Student: The target is NADH-quinone oxidoreductase subunit E from Parvularculaceae, possibly just one domain of it: MTLASIIEPYVGKTGGLISALHAVQKEHGFLPEDTEAVAADVFNLTRAEVKGVISFYHDFKRAPQGETVVRVCAAEACQATGGRALVAALEKKFALKMGDTSASKDLTLEPVYCLGLCSCAPSAMVGDRLVARANADKIGAVVEKTKKERAS

The starting design is an 85-residue minibinder: SILRRLEKIFKKNPKKFYEEFLRFFYSYVFANAGRSRKLRRILFRMLRRLRRLLARPGLSKESKHYIYELIFIVVRRLIRIEAAQ

The predicted pose of the binder on its target:
Amino acid sequence: MTLASIIEPYVGKTGGLISALHAVQKEHGFLPEDTEAVAADVFNLTRAEVKGVISFYHDFKRAPQGETVVRVCAAEACQATGGRALVAALEKKFALKMGDTSASKDLTLEPVYCLGLCSCAPSAMVGDRLVARANADKIGAVVEKTKKERAS
Amino acid sequence: SILRRLEKIFKKNPKKFYEEFLRFFYSYVFANAGRSRKLRRILFRMLRRLRRLLARPGLSKESKHYIYELIFIVVRRLIRIEAAQ
Repeated sequence: MTLASIIEPYVGKTGGLISALHAVQKEHGFLPEDTEAVAADVFNLTRAEVKGVISFYHDFKRAPQGETVVRVCAAEACQATGGRALVAALEKKFALKMGDTSASKDLTLEPVYCLGLCSCAPSAMVGDRLVARANADKIGAVVEKTKKERAS
Repeated sequence: SILRRLEKIFKKNPKKFYEEFLRFFYSYVFANAGRSRKLRRILFRMLRRLRRLLARPGLSKESKHYIYELIFIVVRRLIRIEAAQ
């Protein structure tokens, strides 16, 4: 099924955008990269509005996921306050590019667009855990703690 | 506290919760126009509480759809605040 054919039935329905995004994820296992453009067009919204919903509502996946997912805020305000340096440090620490999953499938690095979290910038998520005023060492420690908890 | 009271309504009457949440949302946004830091803080709290309601087991499809709509409305307002800066 095309993305448009999955999304179109939800126009005009209460909670239609998020319901449509769930339907796309059910069909594909994740949200393909053109989902934002198609949803924005079908719902007559900006791409920023759709991206904001996807980024804040944490159930959506942008790629097949590793067992541990590190999400780093990529909003422009966060980038200006040290987020670019954090991204670079994480890519070096985990030997991964932003958007990639490790070969062993144990870790994914991905961007998130958390509008309104500027007061705790730079911010990140490790799984469902928020890391405020994050640095690579804090994030690494939470990743290791998460791995240990999973192995128990 | 108003958010906690609204949550009690949700279990019993999701449509009434939706209507009362919107009334609170629009009243608060109107009363605090120009206070973007204060607005960001409360809108984020609204989103956190809405997400917690979604995590509750046994939600009806109708209840989920009301929460989905409220999340969209709150996120859309946050985007407008950021664009105005």

How does it sit on the target?

Tutor: The structures and the changes in binding described here are all predictions, not measurements. The binder uses mainly helix 4. Its H65, Y66 and E69 gather around the target's loop residue T14, and its Y68 and I71 meet the target's I18. Further along, its F72, V75, R76 and I79 face a target surface that includes L17, L45, E49 and V53. From helix 3, binder residues F44, L47, R51 and L54 cover the target's F56, Y57 and H58.

Student: What does the binder mutation R76D do?

Tutor: It ranks far lower than the start, which remains the baseline. R76 forms a salt bridge with the target's E49, whereas the mutant has no reliable placement on the target. Aspartate is much shorter and negatively charged, so it probably loses the reach to E49 and may also repel it.

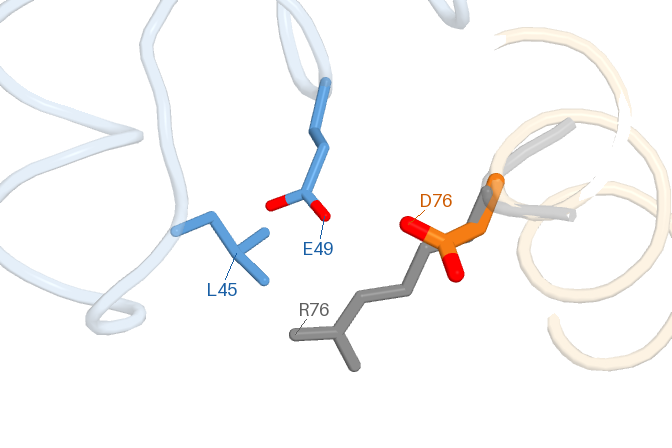
R76D is laid onto the earlier pose near target L45 and E49, with the old side chain gray, the new one orange and target residues blue. Throughout, dashed lines are the polar contacts of just the one model drawn; the discussion ignores those that don't recur across predictions.

Student: And H65I+E69H?

Tutor: This mutant is inferior by the score and is dropped. I65 still touches the target's T14, and H69 keeps the hydrogen bond to the target's G15 backbone while resting against T14 and G15. However, the binder shifts and its Y66 leaves T14. That may be the cost, but neither mutation can be blamed alone.

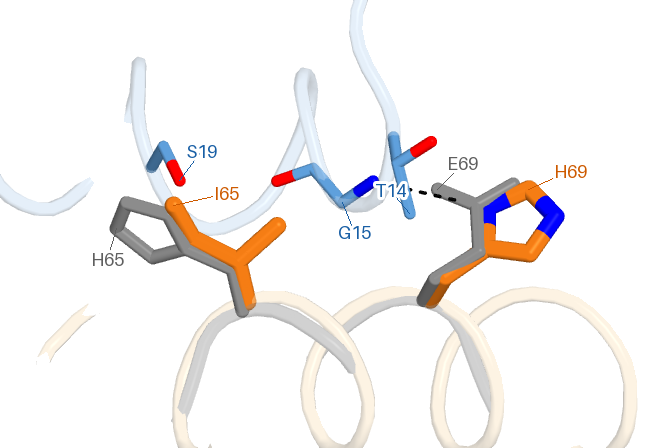
H65I+E69H is shown with target T14, G15 and S19, the old binder laid onto the new pose.

Student: How does I73L+I79T fare?

Tutor: It ranks higher and becomes the baseline. Position 73 has no lasting contact with the target either way. T79 keeps the contact with the target's E49 and adds A48, and a smaller, polar side chain may suit that charged neighborhood, though the two mutations' effects cannot be separated. The gain comes even as the binder's H65 leaves target T14 and its R76 loses the salt bridge.

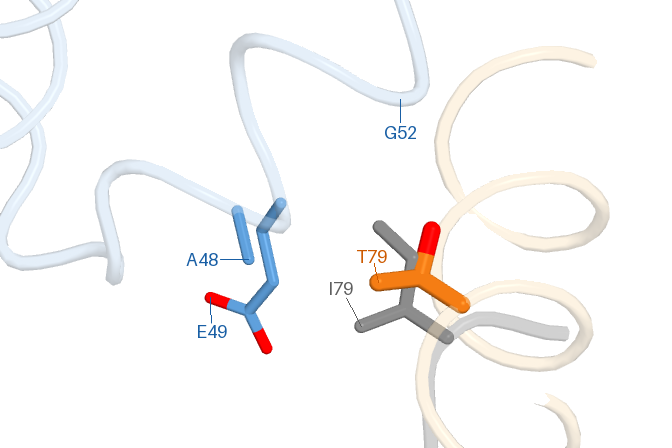
I79T is shown with target A48, E49 and G52, the old binder laid onto the new pose.

Student: What about V75L?

Tutor: By the score it is far inferior, so valine stays. V75 nestles against the target's G52, V53 and F56, and with leucine no convincing complex emerges. Glycine lets a neighboring helix come very close, so there is probably no room for a longer side chain.

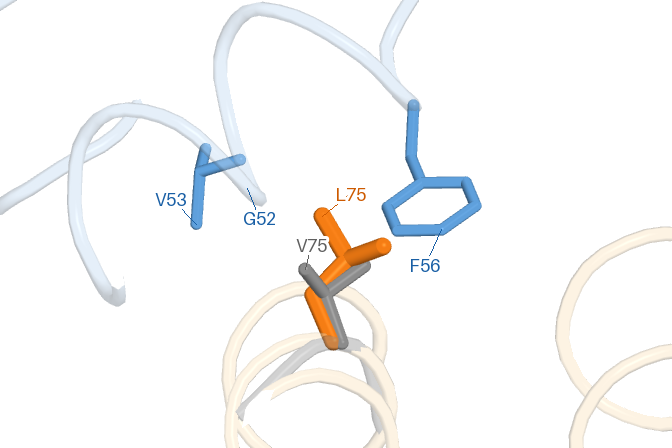
V75L is overlaid on the earlier pose beside target G52, V53 and F56.

Student: What happens with Y68W?

Tutor: It ranks far lower and is set aside. Y68 lies against the target's G15, I18, S19 and H22 and hydrogen-bonds to H22. The mutant's position on the target is uncertain, which suggests that tryptophan's double ring is too bulky here.

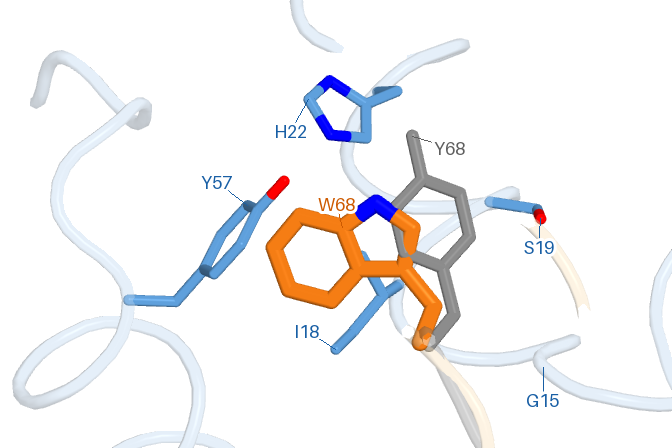
Y68W is overlaid on the earlier pose among target G15, I18, S19, H22 and Y57.

Student: And I71M?

Tutor: The baseline is far superior by the score and stays. I71 sits against the target's I18 and Y57, while the mutant cannot be placed with confidence. Methionine is also hydrophobic, but its long, flexible chain may fill this space less well than branched isoleucine.

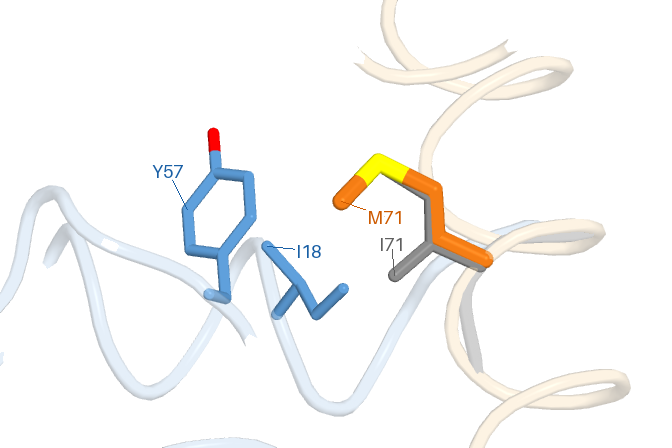
I71M appears on the earlier pose with target I18 and Y57.

Student: How does E69T compare?

Tutor: It ranks far lower, so glutamate is kept. E69 lies along the target's T14 and G15 and hydrogen-bonds to the G15 backbone. Threonine may be too short to reach that loop, and it gives no dependable binding arrangement.

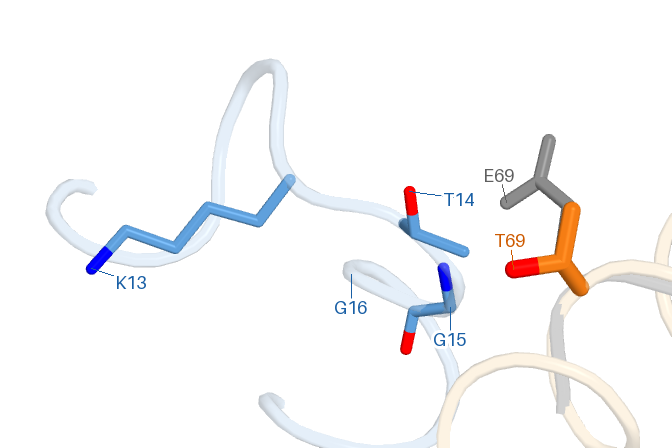
E69T appears on the earlier pose by target K13, T14, G15 and G16.

Student: What does R51S+V75E do?

Tutor: The pair is far inferior by the score and is discarded. In the baseline, R51 touches the target's F56 and H58 and hydrogen-bonds to the F56 backbone. Serine probably cannot span that gap, and glutamate would bring a charge into V75's snug, nonpolar site. Either could explain why the mutant has no clear fit.

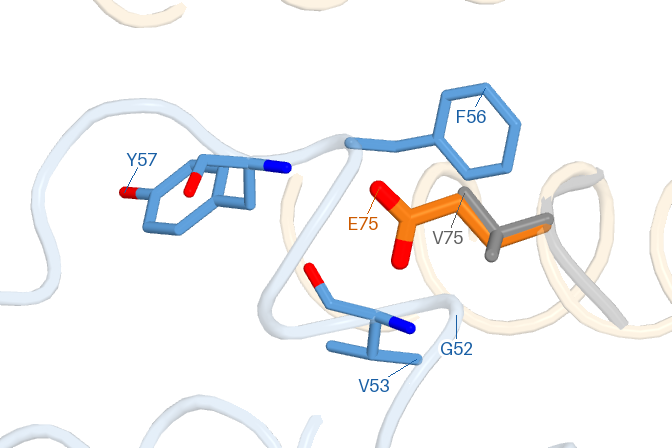
V75E is modelled on the earlier pose with target G52, V53, F56 and Y57.

Student: And R51V+F72M?

Tutor: This one also ranks far lower, leaving the baseline unchanged. Valine cannot make R51's side-chain hydrogen bond, and methionine lacks the flat ring that F72 sets against the target's L17 and L45. No trustworthy complex is predicted, and each mutation's share is unknown.

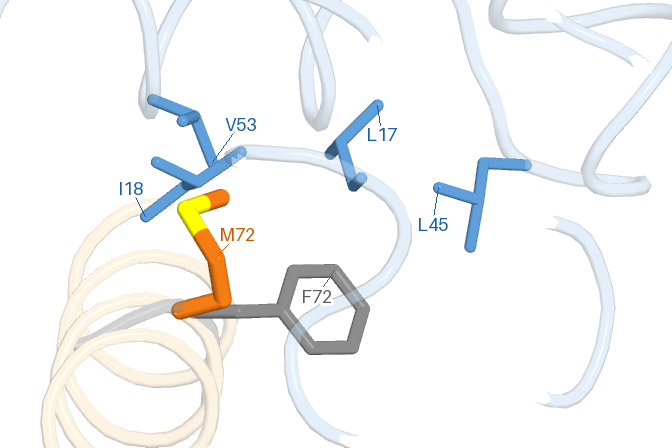
F72M is modelled on the earlier pose with target L17, I18, L45 and V53.

Student: What about F72Y?

Tutor: It is far inferior by the score, so phenylalanine stays. The ring is retained, yet the mutant finds no assured position. The added hydroxyl probably crowds the target's L17 and L45, or ends up buried without a hydrogen-bond partner.

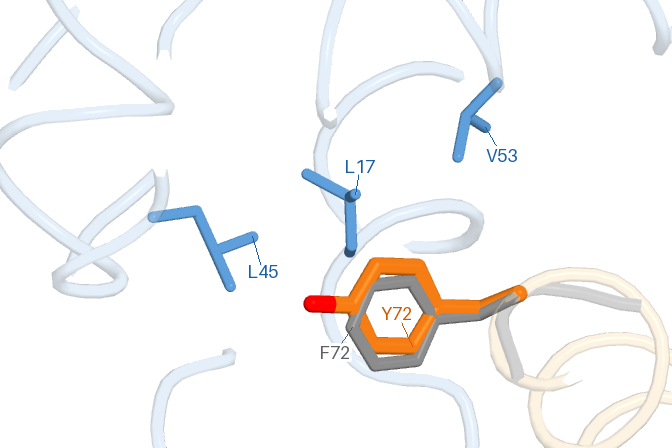
F72Y is laid onto the earlier pose near target L17, L45 and V53.

Student: How does E69K do?

Tutor: It ranks far lower and is not kept. E69's carboxylate can accept a hydrogen bond from the target's G15 backbone, whereas lysine's charged tip only donates, and the target's nearby K13 might repel it. This is inference, since the mutant's placement is unreliable.

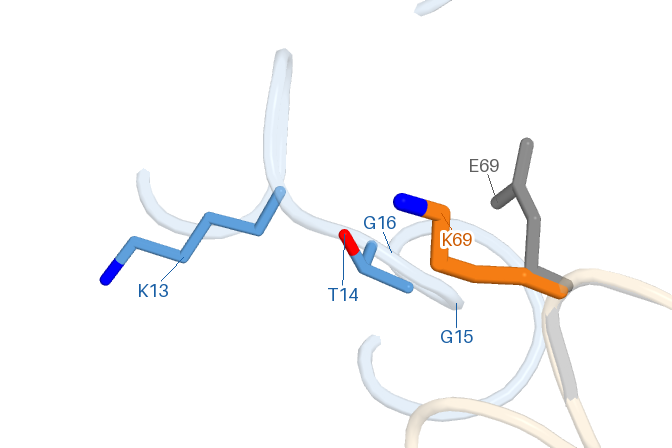
E69K is laid onto the earlier pose along target K13, T14, G15 and G16.

Student: And V74S?

Tutor: This mutant is superior by the score and takes over as the baseline. Neither valine nor serine here touches the target consistently. Elsewhere, the binder's I71 gains contact with target F56, while its F44 leaves F56 and its R51 stops resting on target H58. These contacts do not clearly explain the gain.

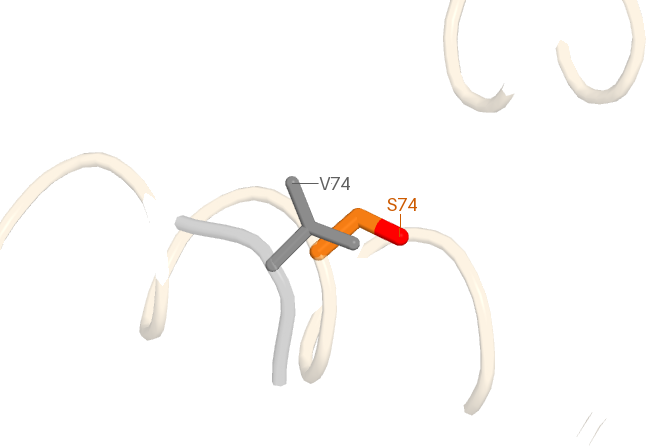
V74S is shown with no target residue close enough to be drawn.

Student: What happens with R76N?

Tutor: It ranks far lower, and arginine is retained. In this baseline R76 leans on the target's E49 without a salt bridge, and the mutant has no credible docking. Since neutral asparagine fares badly just as aspartate does, repulsion cannot be the whole story. Arginine's length or positive charge probably matters.

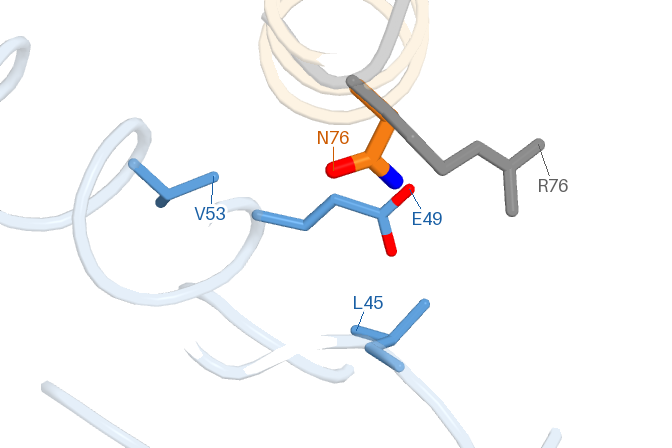
R76N is overlaid on the earlier pose with target L45, E49 and V53.

Student: What about R51P+E69N?

Tutor: By the score it is far inferior, and neither mutation is carried forward. Proline removes the side chain that bonds to the target's F56 backbone and may kink helix 3, while asparagine may fall short of the target's G15. The predicted complex is too uncertain to show which matters more.

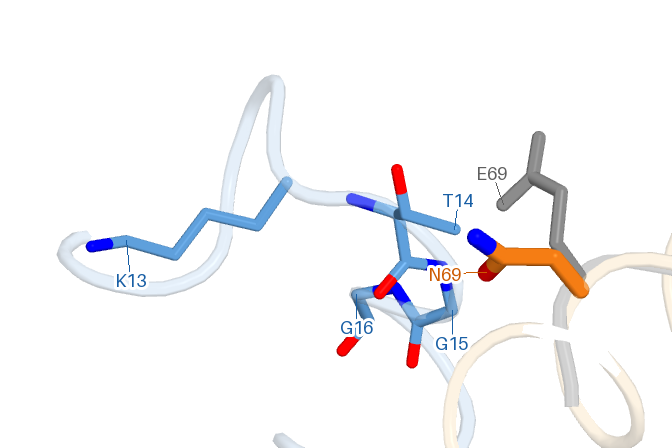
E69N is overlaid on the earlier pose by target K13, T14, G15 and G16.

Student: How does T79R fare?

Tutor: It ranks far lower, so threonine stays. T79 fits against the target's A48 and E49. Arginine could in principle pair with E49, but the mutant has no well-defined seat, which suggests that this spot needs a compact side chain.

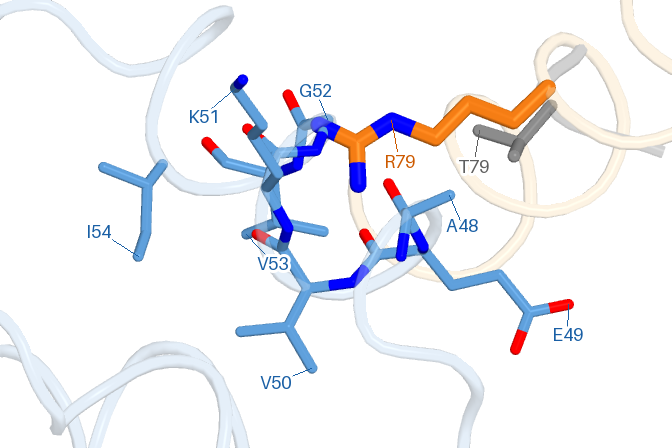
T79R appears on the earlier pose beside target residues A48 through I54.

Student: And Y68D?

Tutor: It ranks far higher and becomes the baseline. Y68 rests on the target's G15, I18 and H22 before the change, while D68 keeps only I18 of these and forms a hydrogen bond with the target's Y57. The binder's R51 also gains a hydrogen bond to target H58 and its H65 returns to target T14, although its I71 leaves target I18. Taken with Y68W, this suggests that a small polar partner for Y57 suits the site better than a large ring.

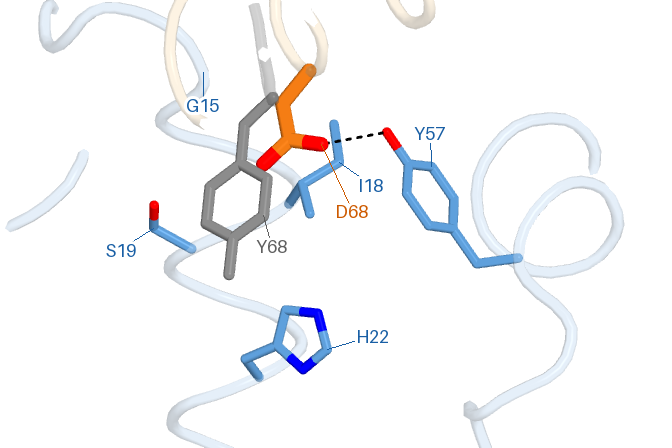
Y68D is shown with target G15, I18, S19, H22 and Y57.

Student: Which design is best overall?

Tutor: The one carrying Y68D+I73L+V74S+I79T, which is far superior to the start by the score and has a confidently predicted interface. Its sequence is: SILRRLEKIFKKNPKKFYEEFLRFFYSYVFANAGRSRKLRRILFRMLRRLRRLLARPGLSKESKHYIDELIFLSVRRLTRIEAAQ

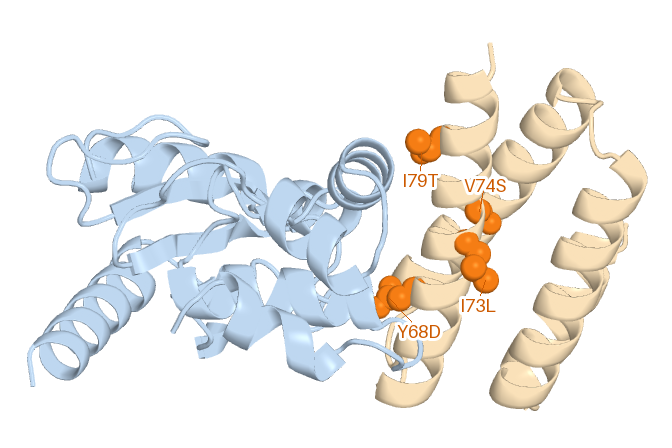
The final complex shows the target in pale blue and the binder in pale orange, with side chains that differ from the start as orange spheres.

Student: So what does this target want from a binder?

Tutor: The predictions favor a closely fitted hydrophobic center on helix 4: branched I71 against target F56 and Y57, the plain ring of F72 against target L17 and L45, and small V75 over target G52, V53 and F56. Helix 3 adds L47 and L54, which are untested, and R51, which bonds to target F56 and H58 but is only mutated in pairs.

Around that center, they favor polar side chains of suitable length: short D68 for target Y57, longer E69 for the target's G15 backbone, and long R76 and compact T79 beside target E49, which also forms a salt bridge with the binder's R80 in the final model. They argue against extra bulk at binder positions 68, 75 and 79, methionine at 71, a hydroxyl on the ring at 72, and shortening or reversing the charge at 69 or 76.